The target was methylated-DNA--protein-cysteine methyltransferase from Alphaproteobacteria.

Target sequence: MTATALLSRQRVMASPLGPIQLTEEEGRLTRLSWGGEEHSRIDPGAESSALLEQAEAQLDEYFRGHRPAFDLPLAPRGTAFQQKVWDAMSRIPYGETWSYAALARRVDSVARAVGQACGANPIPIIIPCHRVLAENGALVGFSAVGGTESKSFLLELEGARPLRLL

Starting nanobody (VHH), numbered sequentially along the chain: EVQLVESGGGLVQAGESLRLSCAASGSSIEDALVGWYRQPPGKQREGVAAIFSDYPPFYAESVKGRFAISKANAKNTVYLQMNSLRPEDTAVYYCKVFLGPRSYWGQGTQVTVSS

Predicted starting complex, target first:
């Protein structure tokens, strides 16, 4: 009998921010990354994961403006501090934003350290790093293609900012 | 190479309508985020409307109920129907297509609304 190694599974979906790739390991979502195949069509015979289908469905509902919160099992990889920051970010309500300083107070840290952890978020959108702003409300940093334009799009979708930025 | 050509601009009186078109070539816009932006005289460019796939369109508050964005994938073309035009809608209107990672812009078309 040959032991079968547990495999990571991946799924690419189209989105208003370009193609995004979802990665699952051991029944938990571990990564949301940008890019993937030029043609973002998913071959039904290439992989099958109920979790990745669920994640795609929830992201589709989110981008349509119909989902204020995600209900998915997550396992983002990072240091204990990073995971503490990501947990705190996940508590920022849909349509709201916190400053880096406010987030830092929640995790007993400082804005610079929290900002680095926000930038290291392996599951953007679902872990809402786009909801964290500079103290003056400026958009800084975002991992998606298009950077601050993509961050602005997500905030406008959620009703947290009026449409005014390029 | 992706190119965008806007048309349909012009001079109209307040209360009238215009329809802008943006014809894309070099790539399909079917799975792209497509938007209309405008630059009023002496002001920064601002977003007007955006559409992706069959999702509900997104509109700036100032144009909701008056403007409608649509697309015809078969013609690789996006439209902006502008009704009940006001003098403050005067601007150069630009089409933008986001085909991650790149954005593409048209040359702009002038819309002037006289009172």
């Amino acid at each position: 009998m040959t032991a079968t190694a547990l495999l990571s599974r991946q799924r690419v979906m189209a989105s208003p921010l370009g193609p995004i790739q979802l990665t699952e390991e051991e029944g938990r979502l571990t990564r949301l990354s940008w890019g993937g195949e030029e043609h973002s069509r998913i071959d039904p015979g290439a992989e099958s994961s109920a979790l990745l289908e669920q994640a795609e469905a929830q992201l589709d509902e989110y981008f349509r403006g119909h989902r204020p919160a995600f209900d998915l099992p997550l396992a983002p990889r990072g240091t204990a501090f990073q995971q503490k920051v990501w947990d705190a970010m996940s508590r920022i309500p849909y349509g709201e934003t916190w400053s880096y300083a406010a987030l830092a107070r929640r995790v007993d840290s400082v804005a610079r350290a929290v900002g680095q952890a926000c930038g290291a978020n392996p599951i953007p959108i679902i872990i809402p790093c786009h909801r964290v702003l500079a103290e003056n409300g400026a958009l800084v940093g975002f991992s998606a293609v298009g950077g601050t334009e993509s961050k602005s799009f997500l905030l406008e979708l959620e009703g947290a900012r009026p449409l005014r930025l390029l | 190479e992706v190119q965008l050509v806007e048309s349909g601009g012009g001079l109209v009186q307040a209360g009238e309508s215009l329809r802008l078109s943006c014809a894309a070539s070099g790539s399909s816009i079917e799975d792209a985020l497509v938007g209309w932006y405008r630059q009023p005289p002496g002001k920064q460019r601002e977003g007007v409307a955006a559409i992706f796939s069959d999702y509900p369109p997104f509109y700036a508050e100032s144009v909701k109920g008056r403007f409608a964005i649509s697309k015809a994938n078969a013609k690789n073309t996006v439209y902006l129907q502008m009704n009940s035009l006001r003098p403050e809608d005067t601007a150069v209107y630009y089409c933008k297509v986001f085909l991650g990672p790149r954005s593409y812009w048209g040359q702009g078309t002038q819309v002037t609304v006289s009172s």

All structures and binding outcomes described here were computed predictions, and none was measured.

## Candidate 1

The double replacement D54→Y/F98→L ranked far worse than the starting design. In CDR2, D54 had formed a salt bridge with target R64, while F98 in CDR3 had rested against target L17 and V145. The candidate could not be placed reliably, and the effects of losing the charge and the ring could not be separated.

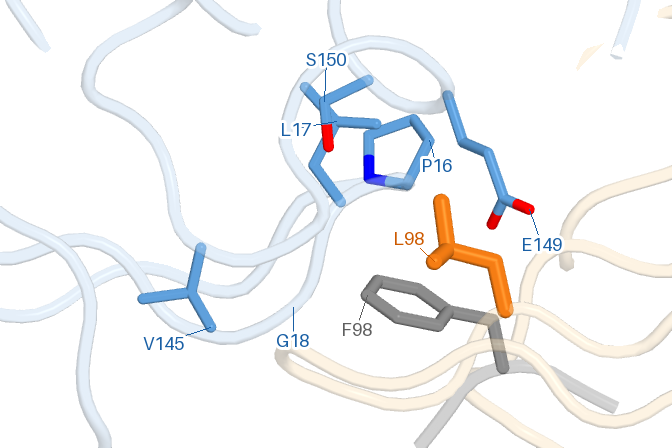
F98→L beside target L17, V145 and E149, with the old side chain gray, the new one orange and target residues blue. Throughout, dashed lines are the polar contacts of just the one model drawn; the discussion ignores those that don't recur across predictions.

## Candidate 2

Predicted affinity fell with P101→G in CDR3. Proline had packed against target V145, whereas glycine only grazed V145 and G146. Removing the ring probably cost both nonpolar contact and loop rigidity.

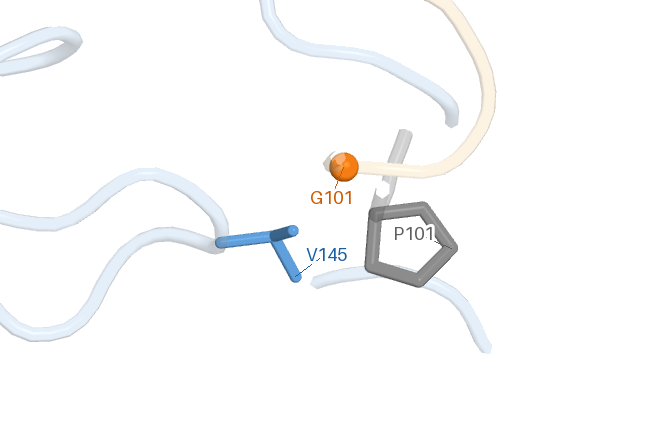
P101→G beside target V145.

## Candidate 3

The calculation favored D31→K in CDR1, and this became the best design so far. Aspartate had made no lasting contact, but lysine reached target A14. Its longer aliphatic stem may have supplied extra packing at the edge of the interface.

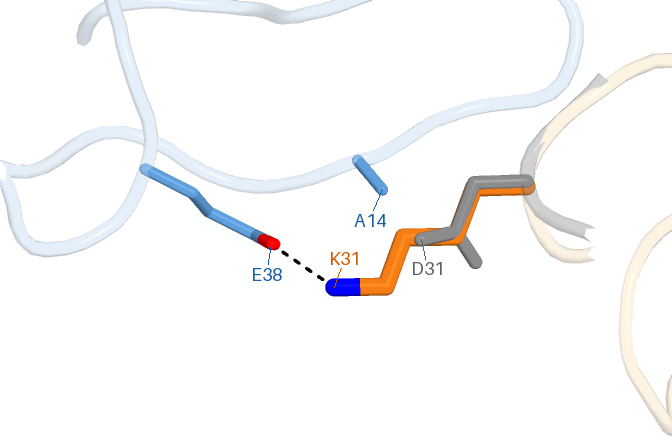
D31→K with target A14 and E38.

## Candidate 4

With K31 carried forward, F52→Q in CDR2 ranked far lower than the best design so far. The phenyl ring had covered target A14, S15 and P16, and no dependable binding mode emerged without it. A flexible, polar amide was presumably a poor substitute against this proline-containing stretch.

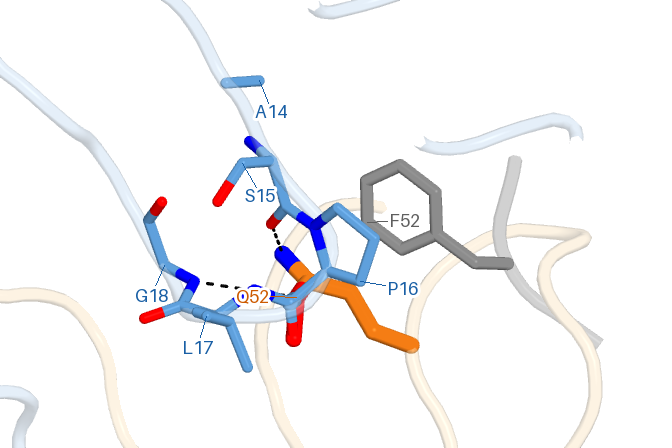
F52→Q along target residues A14 to G18.

## Candidate 5

F52→I/D54→G was strongly disfavored by the calculation. The pair removed both the ring lying on target A14 to P16 and the carboxylate paired with target R64. Either loss might have explained why the complex could no longer be modelled with confidence.

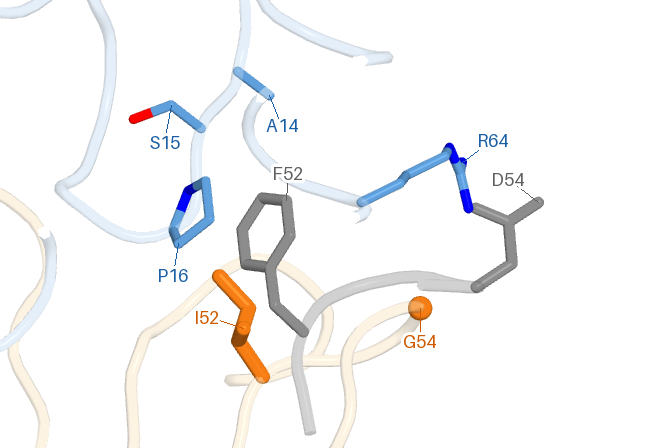
F52→I/D54→G with target A14, S15, P16 and R64.

## Candidate 6

S28→I in CDR1 was expected to give a weaker binder. Neither side chain touched the target consistently. Elsewhere, binder K31 left target A14 while binder K96 gained a salt bridge to target E149, so the contacts offered no clear explanation.

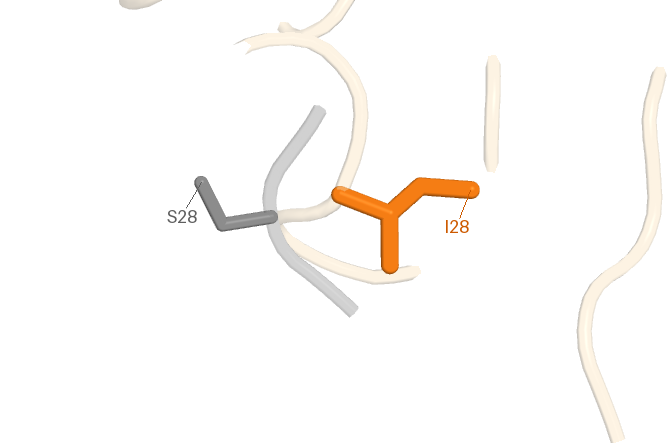
S28→I, with no target residue near enough to be drawn.

## Candidate 7

The ranking was essentially unchanged by F58→S/F98→Y, which was not retained. In CDR2, F58 had packed against target F153, L157 and L163, whereas serine merely brushed L165. Tyrosine at binder position 98 preserved the contact with target L17. Either both replacements were tolerated, or one compensated for the other.

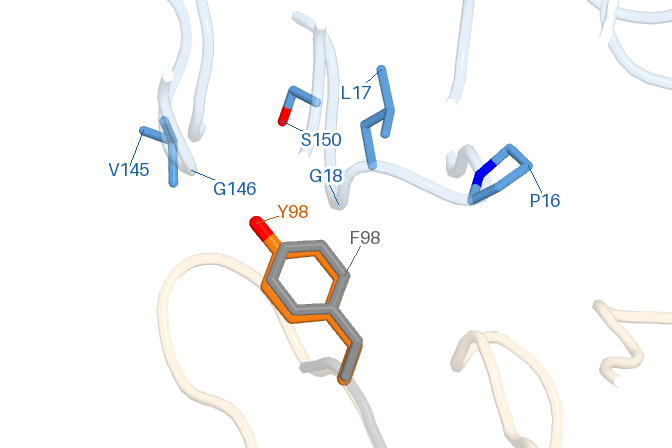
F98→Y near target L17, V145 and S150.

## Candidate 8

Predicted affinity fell sharply with Y55→D in CDR2. Tyrosine had nestled among target P16, D60, F63 and R64 and hydrogen-bonded to D60. The candidate had no trustworthy pose, plausibly because aspartate left this space unfilled and brought a negative charge near target D60.

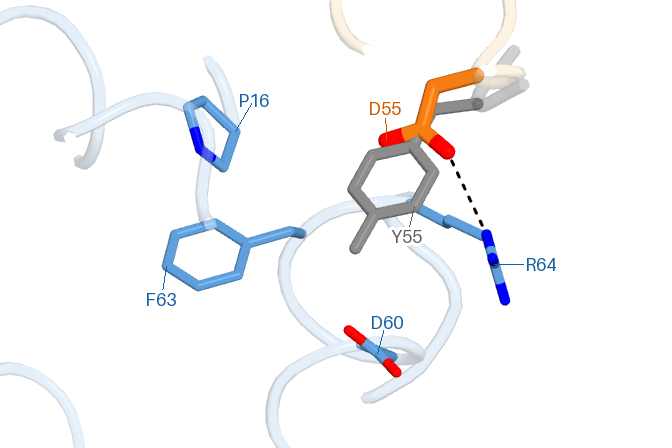
Y55→D among target P16, D60, F63 and R64.

## Candidate 9

D54→W ranked far worse than the best design so far. The salt bridge to target R64 could no longer form, and the nanobody's placement became uncertain. As a single replacement, it isolated the sensitivity of position 54, although lost charge and added bulk both remained possible causes.

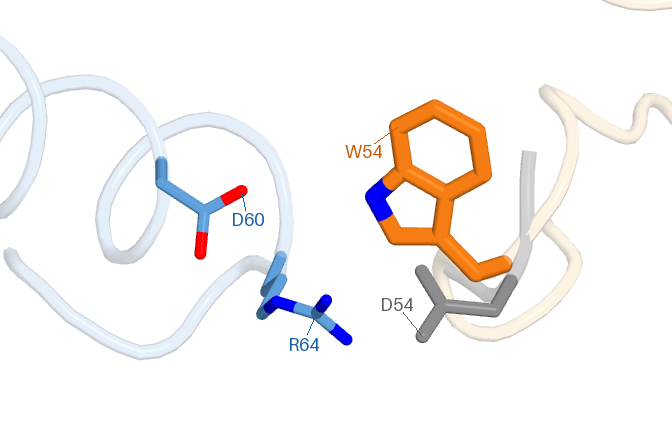
D54→W beside target D60 and R64.

## Candidate 10

The calculation heavily disfavored F52→W/F98→L. The two phenylalanines had lain against target A14 to P16 and target L17, respectively, and their replacements yielded no reliable complex. Tryptophan may have been too large, or leucine may have failed to reach its partner.

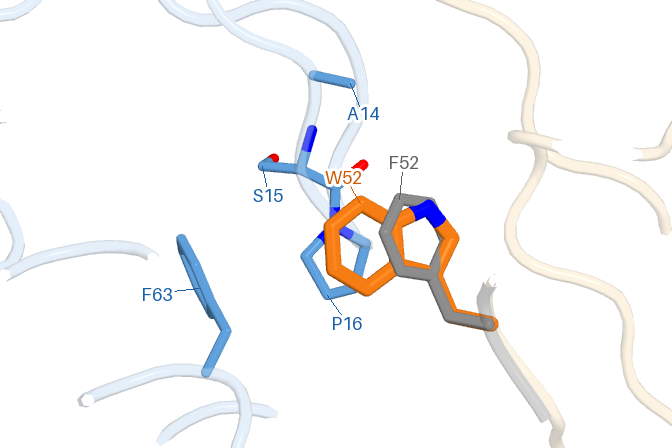
F52→W with target A14, S15, P16 and F63.

## Candidate 11

P56→I in CDR2 ranked lower. Proline had leaned on target R64, but isoleucine found no stable partner, and neighbouring binder Y55 lost its packing against target D60. Although the binder gained contacts with target L165 and L166, the result suggested that proline helped hold CDR2 in shape.

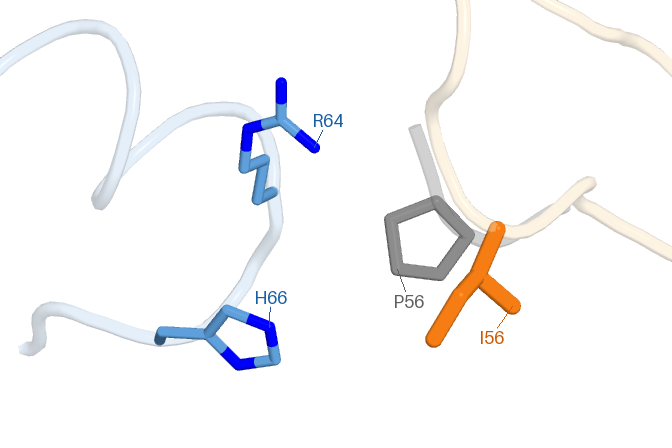
P56→I near target R64 and H66.

## Candidate 12

A much weaker binder was expected from L33→F/P101→Q. In CDR1, F33 kept leucine's contact with target P16 and added F153. Binder Q101 exchanged packing against target V145 for W34, and hydrogen-bonded to target S150 and the L17 backbone. The pose shifted, however, pulling binder K31 and F52 off target A14 and binder Y55 off target P16. The new contacts apparently did not repay that disruption.

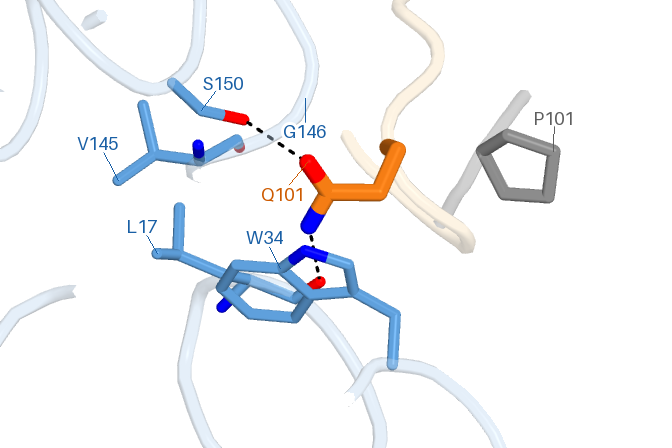
P101→Q with target L17, W34, V145 and S150.

## Candidate 13

F52→M/P56→R ranked far lower. The original residues had contacted target A14 to P16 and target R64, respectively, and no credible arrangement was found for the candidate. Loss of the flat ring, a looser loop or repulsion between the new arginine and target R64 could each have contributed.

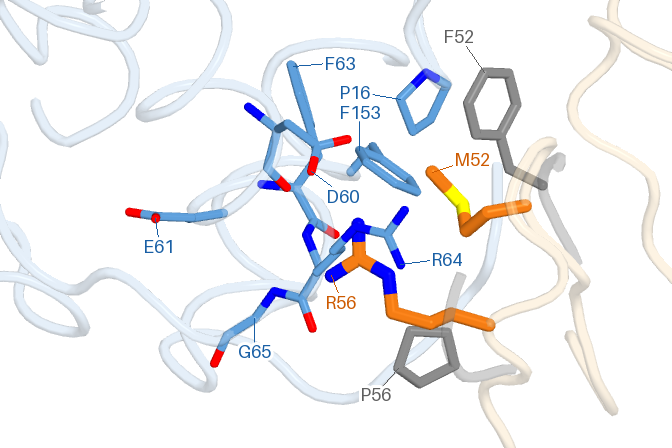
F52→M/P56→R laid onto the earlier design's pose, near target P16, D60, F63 and R64.

## Candidate 14

F98→V caused a large fall in predicted affinity. Unlike phenylalanine, valine made no persistent contact with target L17, probably because it was too short. Binder K31 and P101 also lost their contacts with target A14 and V145, respectively, suggesting that the ring helped seat the wider interface.

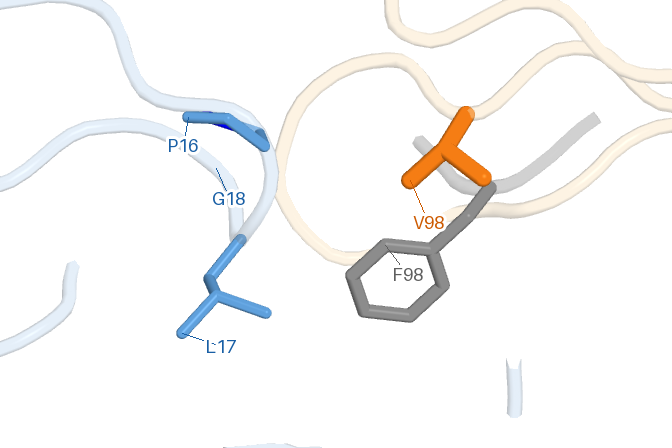
F98→V beside target P16, L17 and G18.

## Candidate 15

Predicted affinity rose with F58→M/G100→F, and both replacements joined K31 in the best design so far. Methionine retained the contacts with target F153, L157 and L163 and added E156. In CDR3, G100 had only skimmed target V145, whereas phenylalanine spread across target G18, P19, W34, G35 and V145. Binder K31 lost its contact with target A14. Covering this largely nonpolar patch with a ring was a plausible source of the gain, but neither replacement was tested alone.

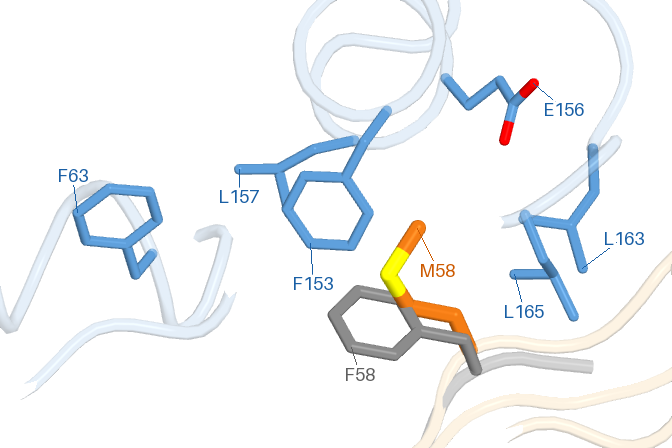
F58→M among target F153, E156, L157 and L163.

## Candidate 16

Against the updated design, K31→N/F100→P ranked worse. Lysine had by then only brushed target E38, and asparagine made no regular contact. Proline retained target G18 and V145 but gave up P19, W34 and G35. This smaller footprint may have outweighed a new hydrogen bond from binder S103 to target E149, though an effect of position 31 could not be excluded.

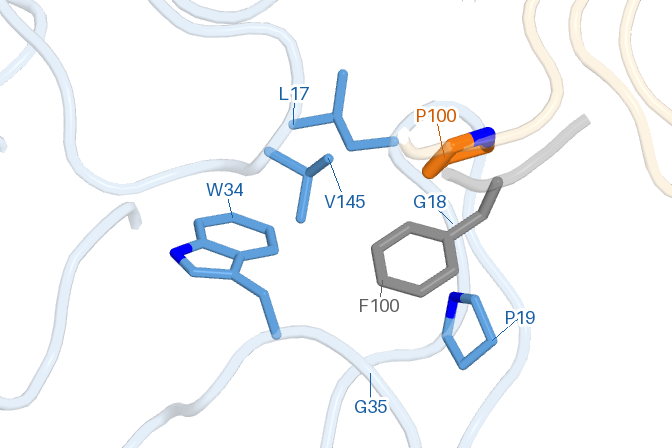
F100→P with target G18, P19, W34, G35 and V145.

## Candidate 17

Y55→L was disfavored by the calculation. Leucine kept the packing against target P16, F63 and R64 but lost both the packing and the hydrogen bond with D60. The penalty was milder than with aspartate, suggesting that nonpolar bulk performed part of tyrosine's role.

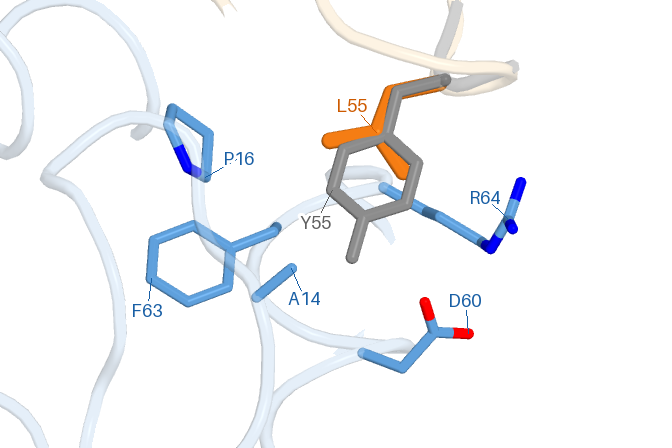
Y55→L among target P16, D60, F63 and R64.

## The resulting design

The best design overall was candidate 15, which carried D31→K/F58→M/G100→F. It ranked far higher than the starting nanobody, and its interface was predicted with confidence.

Final sequence: EVQLVESGGGLVQAGESLRLSCAASGSSIEKALVGWYRQPPGKQREGVAAIFSDYPPMYAESVKGRFAISKANAKNTVYLQMNSLRPEDTAVYYCKVFLFPRSYWGQGTQVTVSS

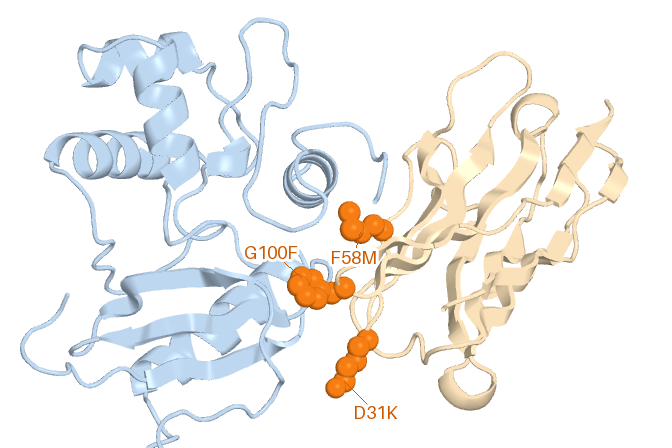
The whole final complex, with the target pale blue, the binder pale orange and the side chains from D31→K/F58→M/G100→F as orange spheres.

The predictions favored a binder that preserved its CDR2 core: a phenyl ring at 52 over target A14 to P16, aspartate at 54 and proline at 56 against target R64, and tyrosine at 55 to combine packing with a hydrogen bond to target D60. In CDR3, they favored an aromatic residue at 98 against target L17 and proline at 101 against target V145. Phenylalanine at 100, reaching target P19 and W34, was favored together with methionine at the seemingly more tolerant position 58. Lysine was preferred to aspartate at 31, although its contact did not persist.

Further modelled support came from binder K96 pairing with target E149, binder L33 packing against target P16 and F153, and framework Y37 hydrogen-bonding to the backbone of target L165 and L166, though none was probed alone. The predictions argued against shrinking the aromatic anchors, exchanging the acid at 54 for a bulky ring, replacing the interface prolines, or adding contacts that displaced CDR2.